# Editing a nanobody against an Sm domain-containing protein

Our target is an Sm domain-containing protein from Debaryomycetaceae, or possibly one domain of it: MTPEALIGTNVKIALKDNRVLDGVITVVDPFGNILLSNVWESSNDKIDPETLHTRELGLVSVPRNTIDEVFMDKRSYEQCNI

We start from this nanobody, numbered sequentially along its chain: QVQLQESGGGLVQPGGSLRLSCAASGSGFSEYNVGWYRQAPGKQREQVATIKSSGGTEYADSVKGRFTISRDNAKNTVYLQMNSLKPEDTAVYYCNAVRFAGDDVAIFSWGQGTQVTVSS

Computed backbone of the complex, before any changes:
Amino acid sequence: MTPEALIGTNVKIALKDNRVLDGVITVVDPFGNILLSNVWESSNDKIDPETLHTRELGLVSVPRNTIDEVFMDKRSYEQCNI
Amino acid sequence: QVQLQESGGGLVQPGGSLRLSCAASGSGFSEYNVGWYRQAPGKQREQVATIKSSGGTEYADSVKGRFTISRDNAKNTVYLQMNSLKPEDTAVYYCNAVRFAGDDVAIFSWGQGTQVTVSS
């Protein structure tokens, strides 16, 4: 479900490299690649001095094969449907 | 989380049958509700059939009586048996999986799709 129904929803995308992208889905292509807007990136590594907890990225293209999990508010998911 | 791969699509004549598979890798598959969706060129995606982690099923009216969804948690696979196929069933078929973390958060994955073409 590549799911044009998700366009306009706010999601958090956990990436396979453990970053989390918080943003709004703007485009979903037929292969499941996602364009996110208003993106903030965060990392859970509080000990690594090279890693920031949160930074603004703006517009981000997210290849499907980099995605670990996609999270959204349950009510929003139910409104998009399925 | 789970990763999904569809298979079983192809070309079939009207009245024929196909069985689609949605194979999952990863952990926790038995906790997921799984659905089959389809999208024809130029049309909106529509729900075809869903099966809950509890085993409950729902079907779109357009496929009731012709399609059957089932799951095999030992094989981490959900099937869509499609009988009495019609040209209007031609589409790319996608599976997706969703589970809920408590009352507030949905966690979901989707496959890349498999083409079904019903044509003489």

The structures and outcomes that follow are a structural model's predictions, plausible but never checked by measurement.

## 1. A106T and F108M

We begin in the binder's CDR3 with A106T and F108M, and the pair underperforms the starting design in silico. One edit adds a branched, polar side chain, and the other trades an aromatic ring for a flexible chain. Neither design settles convincingly on the target, so we have no contacts to explain the difference.

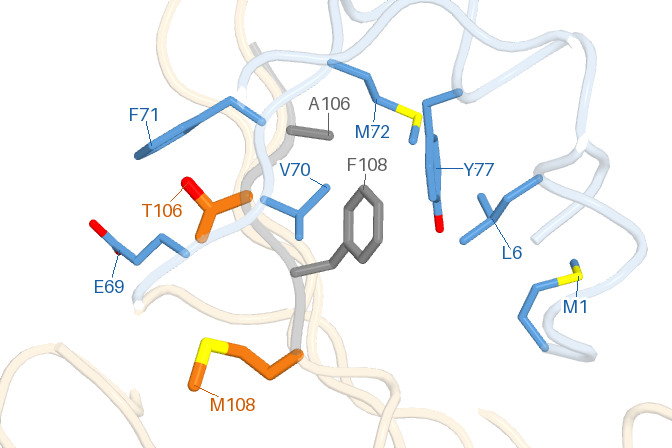
F108M and A106T near target Val70, Met72 and Tyr77, with old side chains in gray, new ones in orange and target residues in blue. Each close-up shows one of several predicted models, with close polar atoms joined by dashes; the discussion ignores those that don't recur across predictions.

## 2. S54G and V105P

S54G in CDR2, together with V105P in CDR3, is disfavored by the calculation. Glycine loosens a backbone and proline stiffens it, but the binder's placement remains too uncertain to say whether either matters.

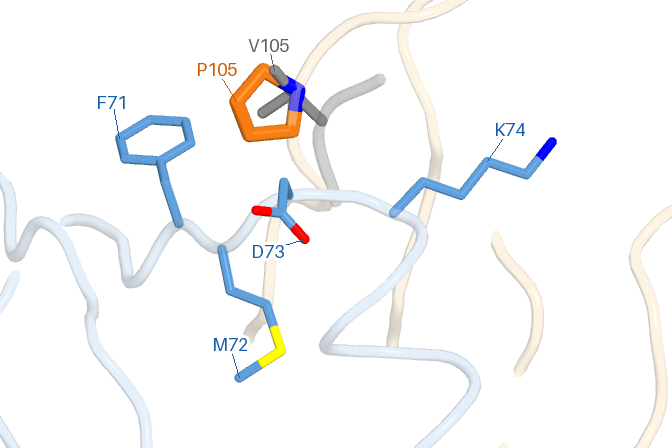
V105P beside target Phe71, Met72, Asp73 and Lys74.

## 3. Y32F, V98Y and I107E

Next come Y32F in CDR1 and V98Y and I107E in CDR3, a combination computed to be unfavorable. The binder loses a hydroxyl, gains a large ring and swaps a hydrophobic side chain for an acid. Again, there is no dependable interface to interpret.

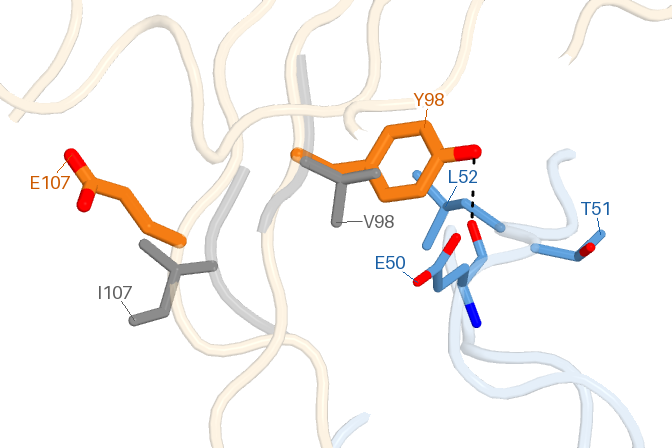
I107E and V98Y with target Glu50, Thr51 and Leu52, the old binder superimposed on the new pose.

## 4. D103Y and F108M

With D103Y and F108M, the design underperforms in silico. CDR3 gives up a negative charge and carries a ring at position 103 instead of 108, yet still finds no clear seat on the target.

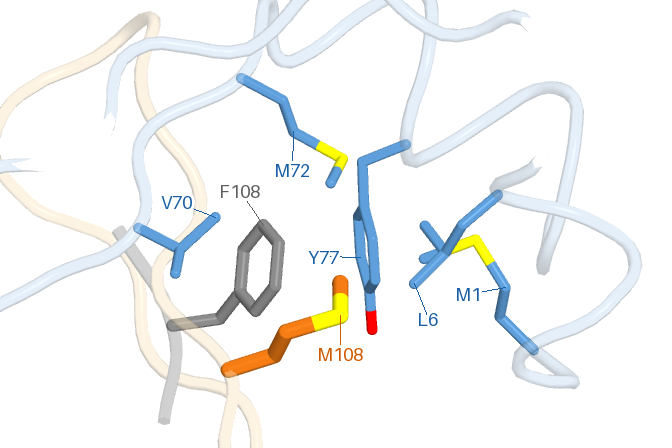
F108M among target Met1, Leu6, Val70, Met72 and Tyr77.

## 5. V105F, I107M and F108Y

V105F, I107M and F108Y together are predicted to be damaging. Extra aromatic bulk in CDR3 does not produce a trustworthy complex here, and the starting design remains the incumbent.

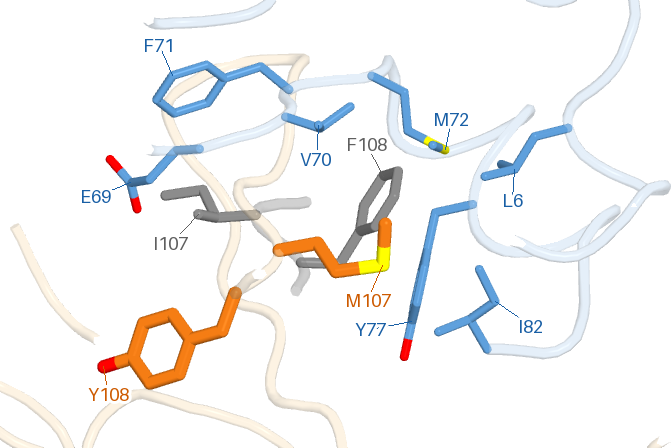
F108Y and I107M near target Glu69, Val70, Phe71 and Tyr77.

## 6. V105T and F108L

Now take V105T and F108L, which are favored by the calculation. Where the binder had no defined position, we can now read an interface. Its Thr105 rests against target Phe71. Its Leu108 packs against target Val70, Met72 and Tyr77, and forms a main-chain hydrogen bond with Val70.

This suggests that CDR3 lies along a target strand, with leucine covering a hydrophobic patch. We cannot divide the credit between the edits, and both pass into the new incumbent.

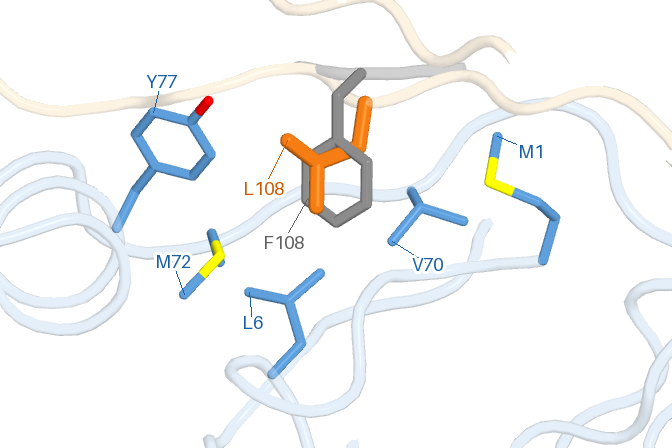
F108L among target Met1, Leu6, Val70, Met72 and Tyr77.

## 7. D103G and L108P

D103G with L108P is predicted to be severely damaging. Binder Asp103 only grazes target Lys74, whereas Leu108 supplies both packing and a backbone bond to target Val70. Proline has no amide hydrogen to donate and fits poorly in a paired strand, so it is the likelier reason the variant has no reliable placement, although glycine's flexibility could contribute.

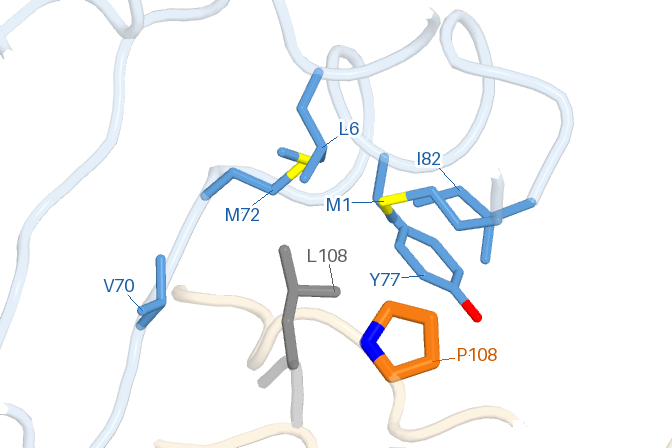
L108P near target Val70, Met72 and Tyr77.

## 8. K52T, F100Y and L108F

K52T in CDR2, joined by F100Y and L108F in CDR3, outperforms the incumbent in silico by a wide margin. Binder Phe108 keeps leucine's backbone bond and packing partners, and also reaches target Met1, Leu6 and Phe71. The broader ring seems to fill this hydrophobic site more fully.

Binder Tyr100 still leans on target Lys74 but gives up phenylalanine's contact with Tyr77, while position 52 makes no lasting contact before or after. In the framework, Tyr37 gains a hydrogen bond to target Asn81, Tyr94 meets target Thr2 and Pro3, and Trp110 loses a backbone bond to target Arg64.

Notice that the starting design also has Phe108, so that ring alone cannot be the whole story. We carry all three edits forward.

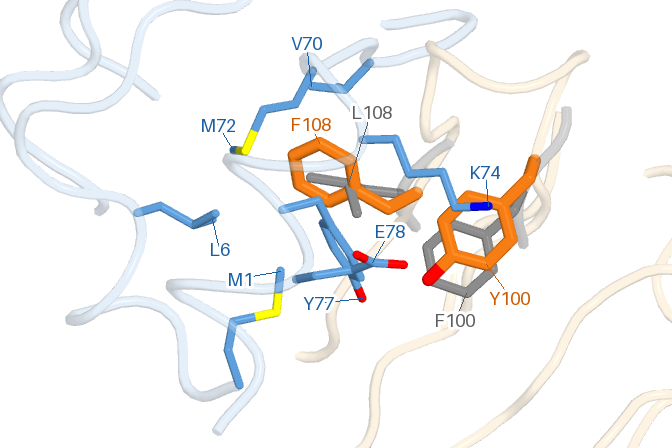
L108F and F100Y with target Met1, Leu6, Val70, Met72, Lys74 and Tyr77.

## 9. Y100E and I107M

Y100E and I107M are strongly disfavored by the calculation, which no longer places the binder with confidence. In the incumbent, Tyr100 lies against target Lys74, and Ile107 against target Glu69 and Phe71. You might expect glutamate to suit a lysine, but it sacrifices the ring's packing surface. Methionine also lacks the branching that suits isoleucine to a strand. Either change could be responsible.

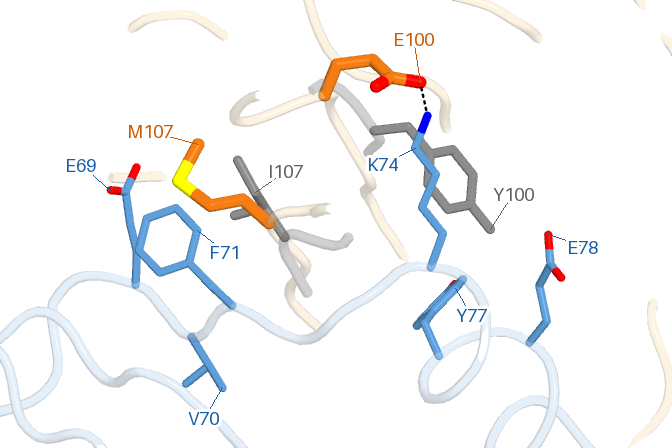
I107M and Y100E near target Glu69, Phe71 and Lys74.

## 10. V98F and A106S

The pairing of V98F and A106S is computed to be highly unfavorable. Binder Val98 and Ala106 both touch target Tyr77, and Ala106 also bonds through its backbone to target Met72. The variant has no convincing docked position. Perhaps phenylalanine crowds the tyrosine, or serine puts a hydroxyl where a nonpolar methyl fits better.

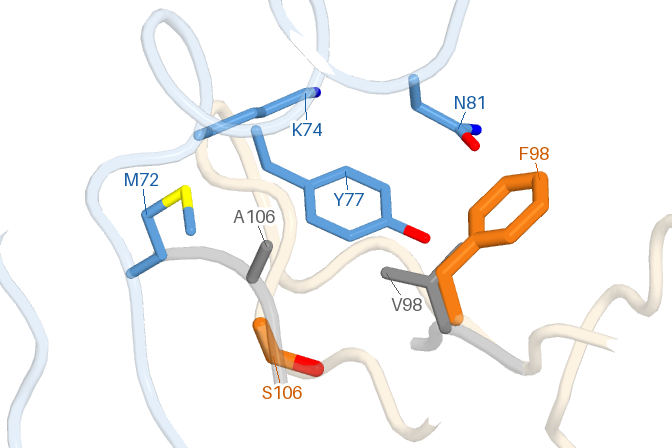
A106S and V98F near target Met72 and Tyr77, the variant superimposed on the earlier design's pose.

## 11. V98I, T105R and F108W

V98I, T105R and F108W underperform badly in silico. All three enlarge binder residues already in contact: Val98 with target Tyr77, Thr105 with target Phe71, and Phe108 with the hydrophobic site around target Val70. Overcrowding is a reasonable guess, as is arginine's added charge, but the complex becomes too uncertain to tell.

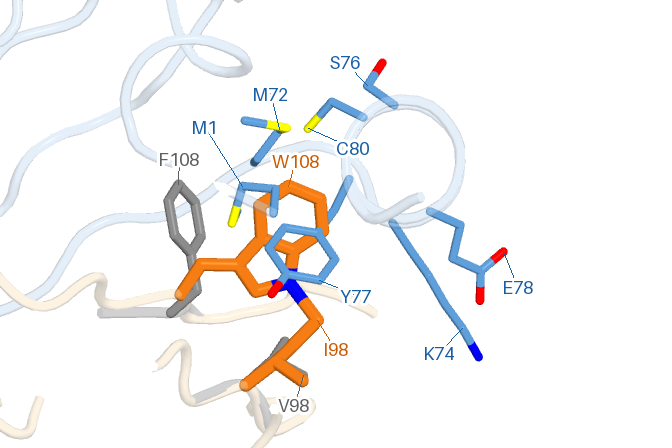
F108W and V98I near target Met1, Met72 and Tyr77, the variant overlaid on the earlier design's pose.

## 12. Y100R and I107Y

What about Y100R and I107Y? They are predicted to be very damaging, and the binder loses its defined placement. Arginine brings positive charge to a position that packs against target Lys74, inviting repulsion. Tyrosine may also be too bulky for the spot that binder Ile107 occupies against target Glu69 and Phe71.

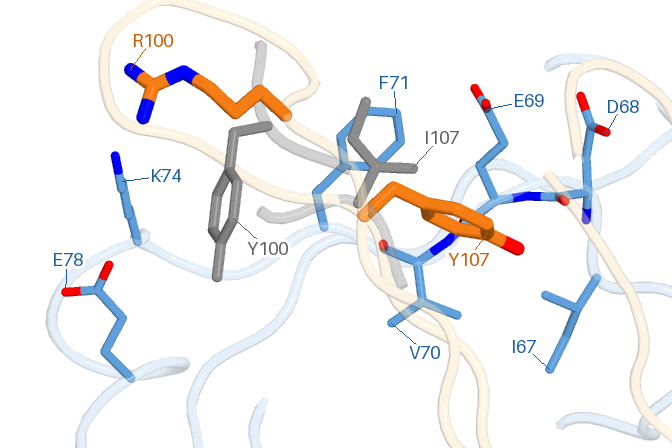
I107Y and Y100R near target Glu69, Phe71 and Lys74, the variant superimposed on the earlier design's pose.

## 13. D104L and A106W

D104L plus A106W is heavily disfavored by the calculation, leaving no credible interface. In the incumbent, these positions make backbone hydrogen bonds to target Lys74 and Met72, respectively. Such bonds need the chains to lie close. Replacing the binder's small Ala106 with tryptophan, right against target Tyr77, could force them apart, though we cannot rule out the leucine.

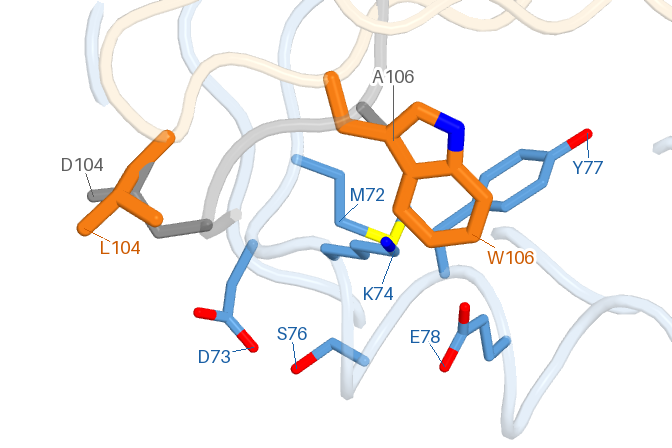
A106W and D104L near target Met72, Lys74 and Tyr77, the variant overlaid on the earlier design's pose.

## 14. D104E, I107M and F108A

For D104E, I107M and F108A, the computed result is very unfavorable, with no dependable pose. Alanine removes the ring that spans the target's hydrophobic site from Leu6 to Tyr77, making it the obvious suspect. Still, the other edits could disturb the binder's backbone bond to target Lys74 and its packing against target Glu69 and Phe71.

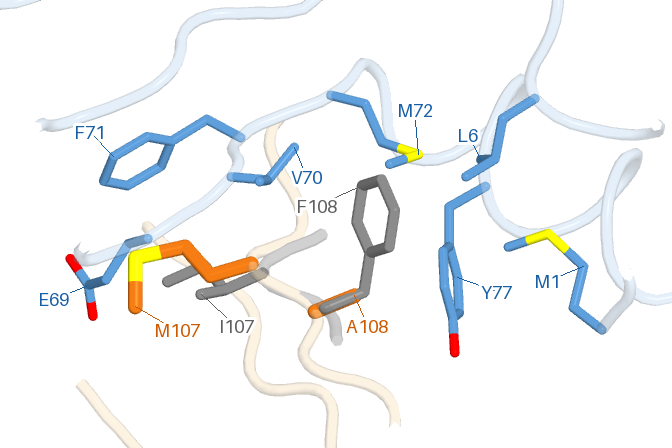
F108A and I107M among target Leu6, Glu69, Val70, Phe71, Met72 and Tyr77.

## 15. N96P and T105Q

The design bearing N96P and T105Q greatly underperforms in silico and cannot be reliably docked. Binder Asn96, at the base of CDR3, touches target Met1 and hydrogen bonds to target Tyr77 and Asn81. Proline removes that polar side chain and may distort the backbone. Glutamine, meanwhile, replaces compact Thr105 with a longer, floppier neighbor for target Phe71.

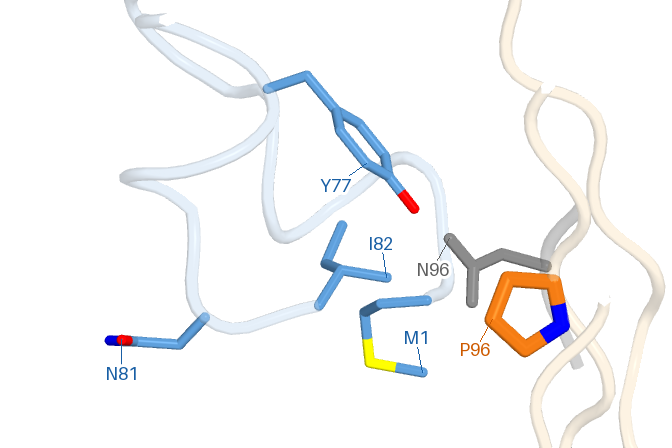
N96P with target Met1, Tyr77, Asn81 and Ile82.

## 16. N96Y, R99K and D104Y

N96Y, R99K and D104Y are predicted to be seriously damaging. Tyrosine may be too large to reproduce the bonds from binder Asn96 to target Tyr77 and Asn81. Lysine keeps the charge behind binder Arg99's salt bridge to target Glu69, but changes its reach and geometry. The other tyrosine arrives where the binder's backbone meets target Lys74. With the placement now doubtful, we cannot separate these effects.

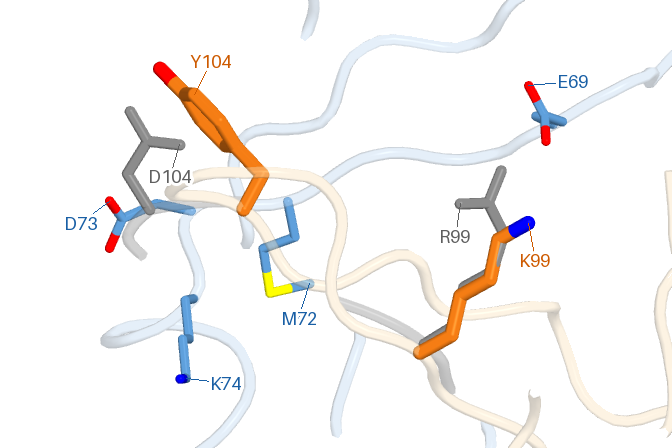
D104Y and R99K near target Glu69 and Lys74, the variant superimposed on the earlier design's pose.

## 17. T52K, G56I and T105I

T52K and G56I in CDR2, with T105I in CDR3, are disfavored by the calculation. The binder stays docked, and neither CDR2 position makes a stable contact in either design. Binder Ile105 packs against target Phe71 as threonine does, so a hydroxyl is not required for that contact.

The differences lie in the framework. Tyr37 leaves target Met1 and Asn81 for Ile82, Arg45 picks up target Pro3, and Leu4 loses its backbone bond to target Arg64. These rearrangements may account for the decline, but the contacts do not reveal which edit causes them.

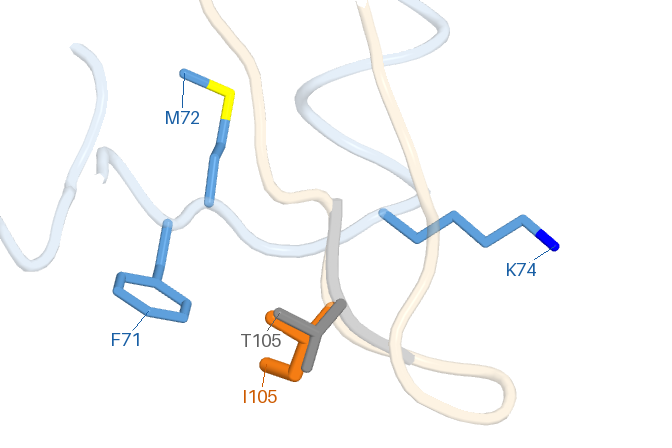
T105I beside target Phe71, Met72 and Lys74.

## 18. Y32R and Y100R

Combining Y32R with Y100R is computed to be sharply unfavorable. Binder Tyr32 only brushes target Glu69, so arginine might have offered a salt bridge, but no clear complex emerges. Position 100 again trades its ring for a charge beside target Lys74. Since designs with either charge there fare poorly, lost aromatic packing is a possible common cause, although each carries another edit.

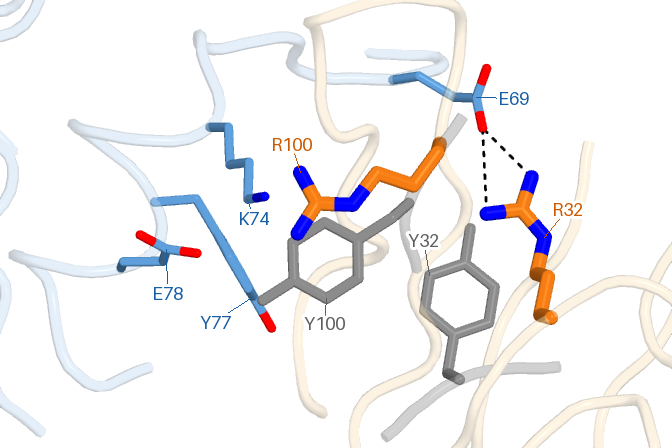
Y100R and Y32R near target Glu69, Lys74, Tyr77 and Glu78.

## 19. Y32F and F108M

Y32F and F108M underperform the incumbent substantially in silico. The pose shifts, and binder position 32 loses its faint touch on target Glu69. Binder Met108 keeps the backbone bond to target Val70 and packs against Met1, Met72 and Tyr77, but loses the ring's packing against Leu6, Val70 and Phe71.

The binder's framework also loses bonds to target Arg64 and Asn81 and contact with Thr2. New contacts with target Met1, Pro3 and Tyr77 apparently fail to compensate. A slim, flexible chain probably fills the hydrophobic site less well than a ring, though Y32F may share the responsibility.

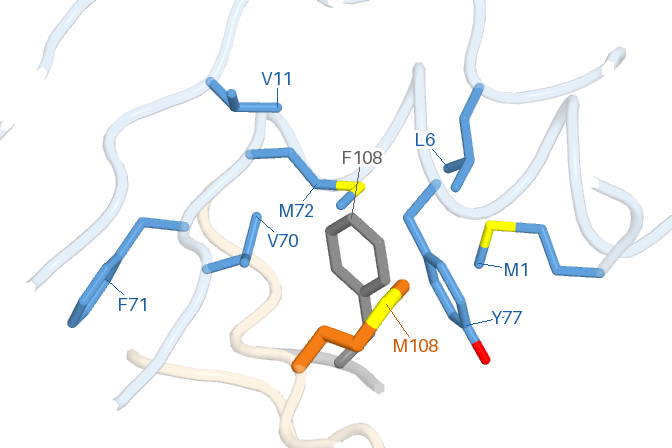
F108M among target Met1, Leu6, Val70, Phe71, Met72 and Tyr77.

## The final design and what the target wants

The best design overall comes from trial 8. It differs from the start by K52T, F100Y and V105T and greatly outperforms it in silico, although its predicted interface is only moderately confident.

Here is its sequence: QVQLQESGGGLVQPGGSLRLSCAASGSGFSEYNVGWYRQAPGKQREQVATITSSGGTEYADSVKGRFTISRDNAKNTVYLQMNSLKPEDTAVYYCNAVRYAGDDTAIFSWGQGTQVTVSS

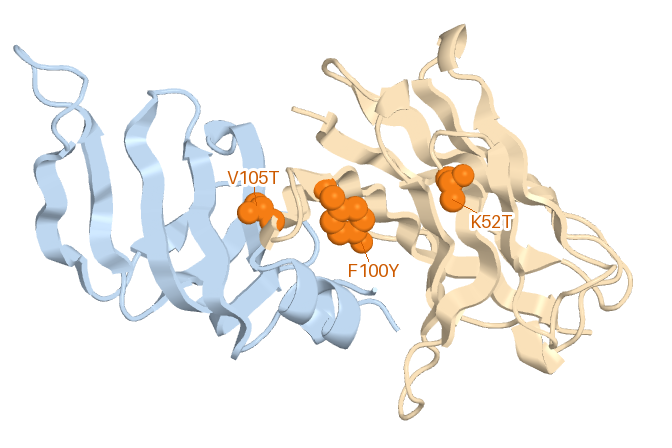
The whole final complex, with the target in pale blue, the binder in pale orange and side chains that differ from the start as orange spheres.

So what do the predictions favor? First, they favor a CDR3 that runs alongside the target's strand, with binder positions 104, 106 and 108 bonding through their backbones to target Lys74, Met72 and Val70. Phenylalanine at 108 covers the hydrophobic site most fully. Compact Val98 and Ala106 suit target Tyr77, while branched Thr105 and Ile107 suit target Phe71.

Around that core, they favor a ring at binder position 100 against target Lys74, Arg99 opposite target Glu69, and Asn96 bonding to target Tyr77 and Asn81. The framework, essentially untested here, also carries part of the interface. Its Trp110 packs against target Pro3, Leu6, Val28, Ile34 and Val70, while its Tyr37, Arg45 and Tyr94 meet the ends of the target chain.

Because every trial combines edits, the warnings are inferences. The predictions argue against proline at binder positions 96 and 108, charge at 100, extra bulk at 98 or 106, and shrinking or enlarging Phe108. They favor keeping the backbones paired and fitting each side chain to the space beside them.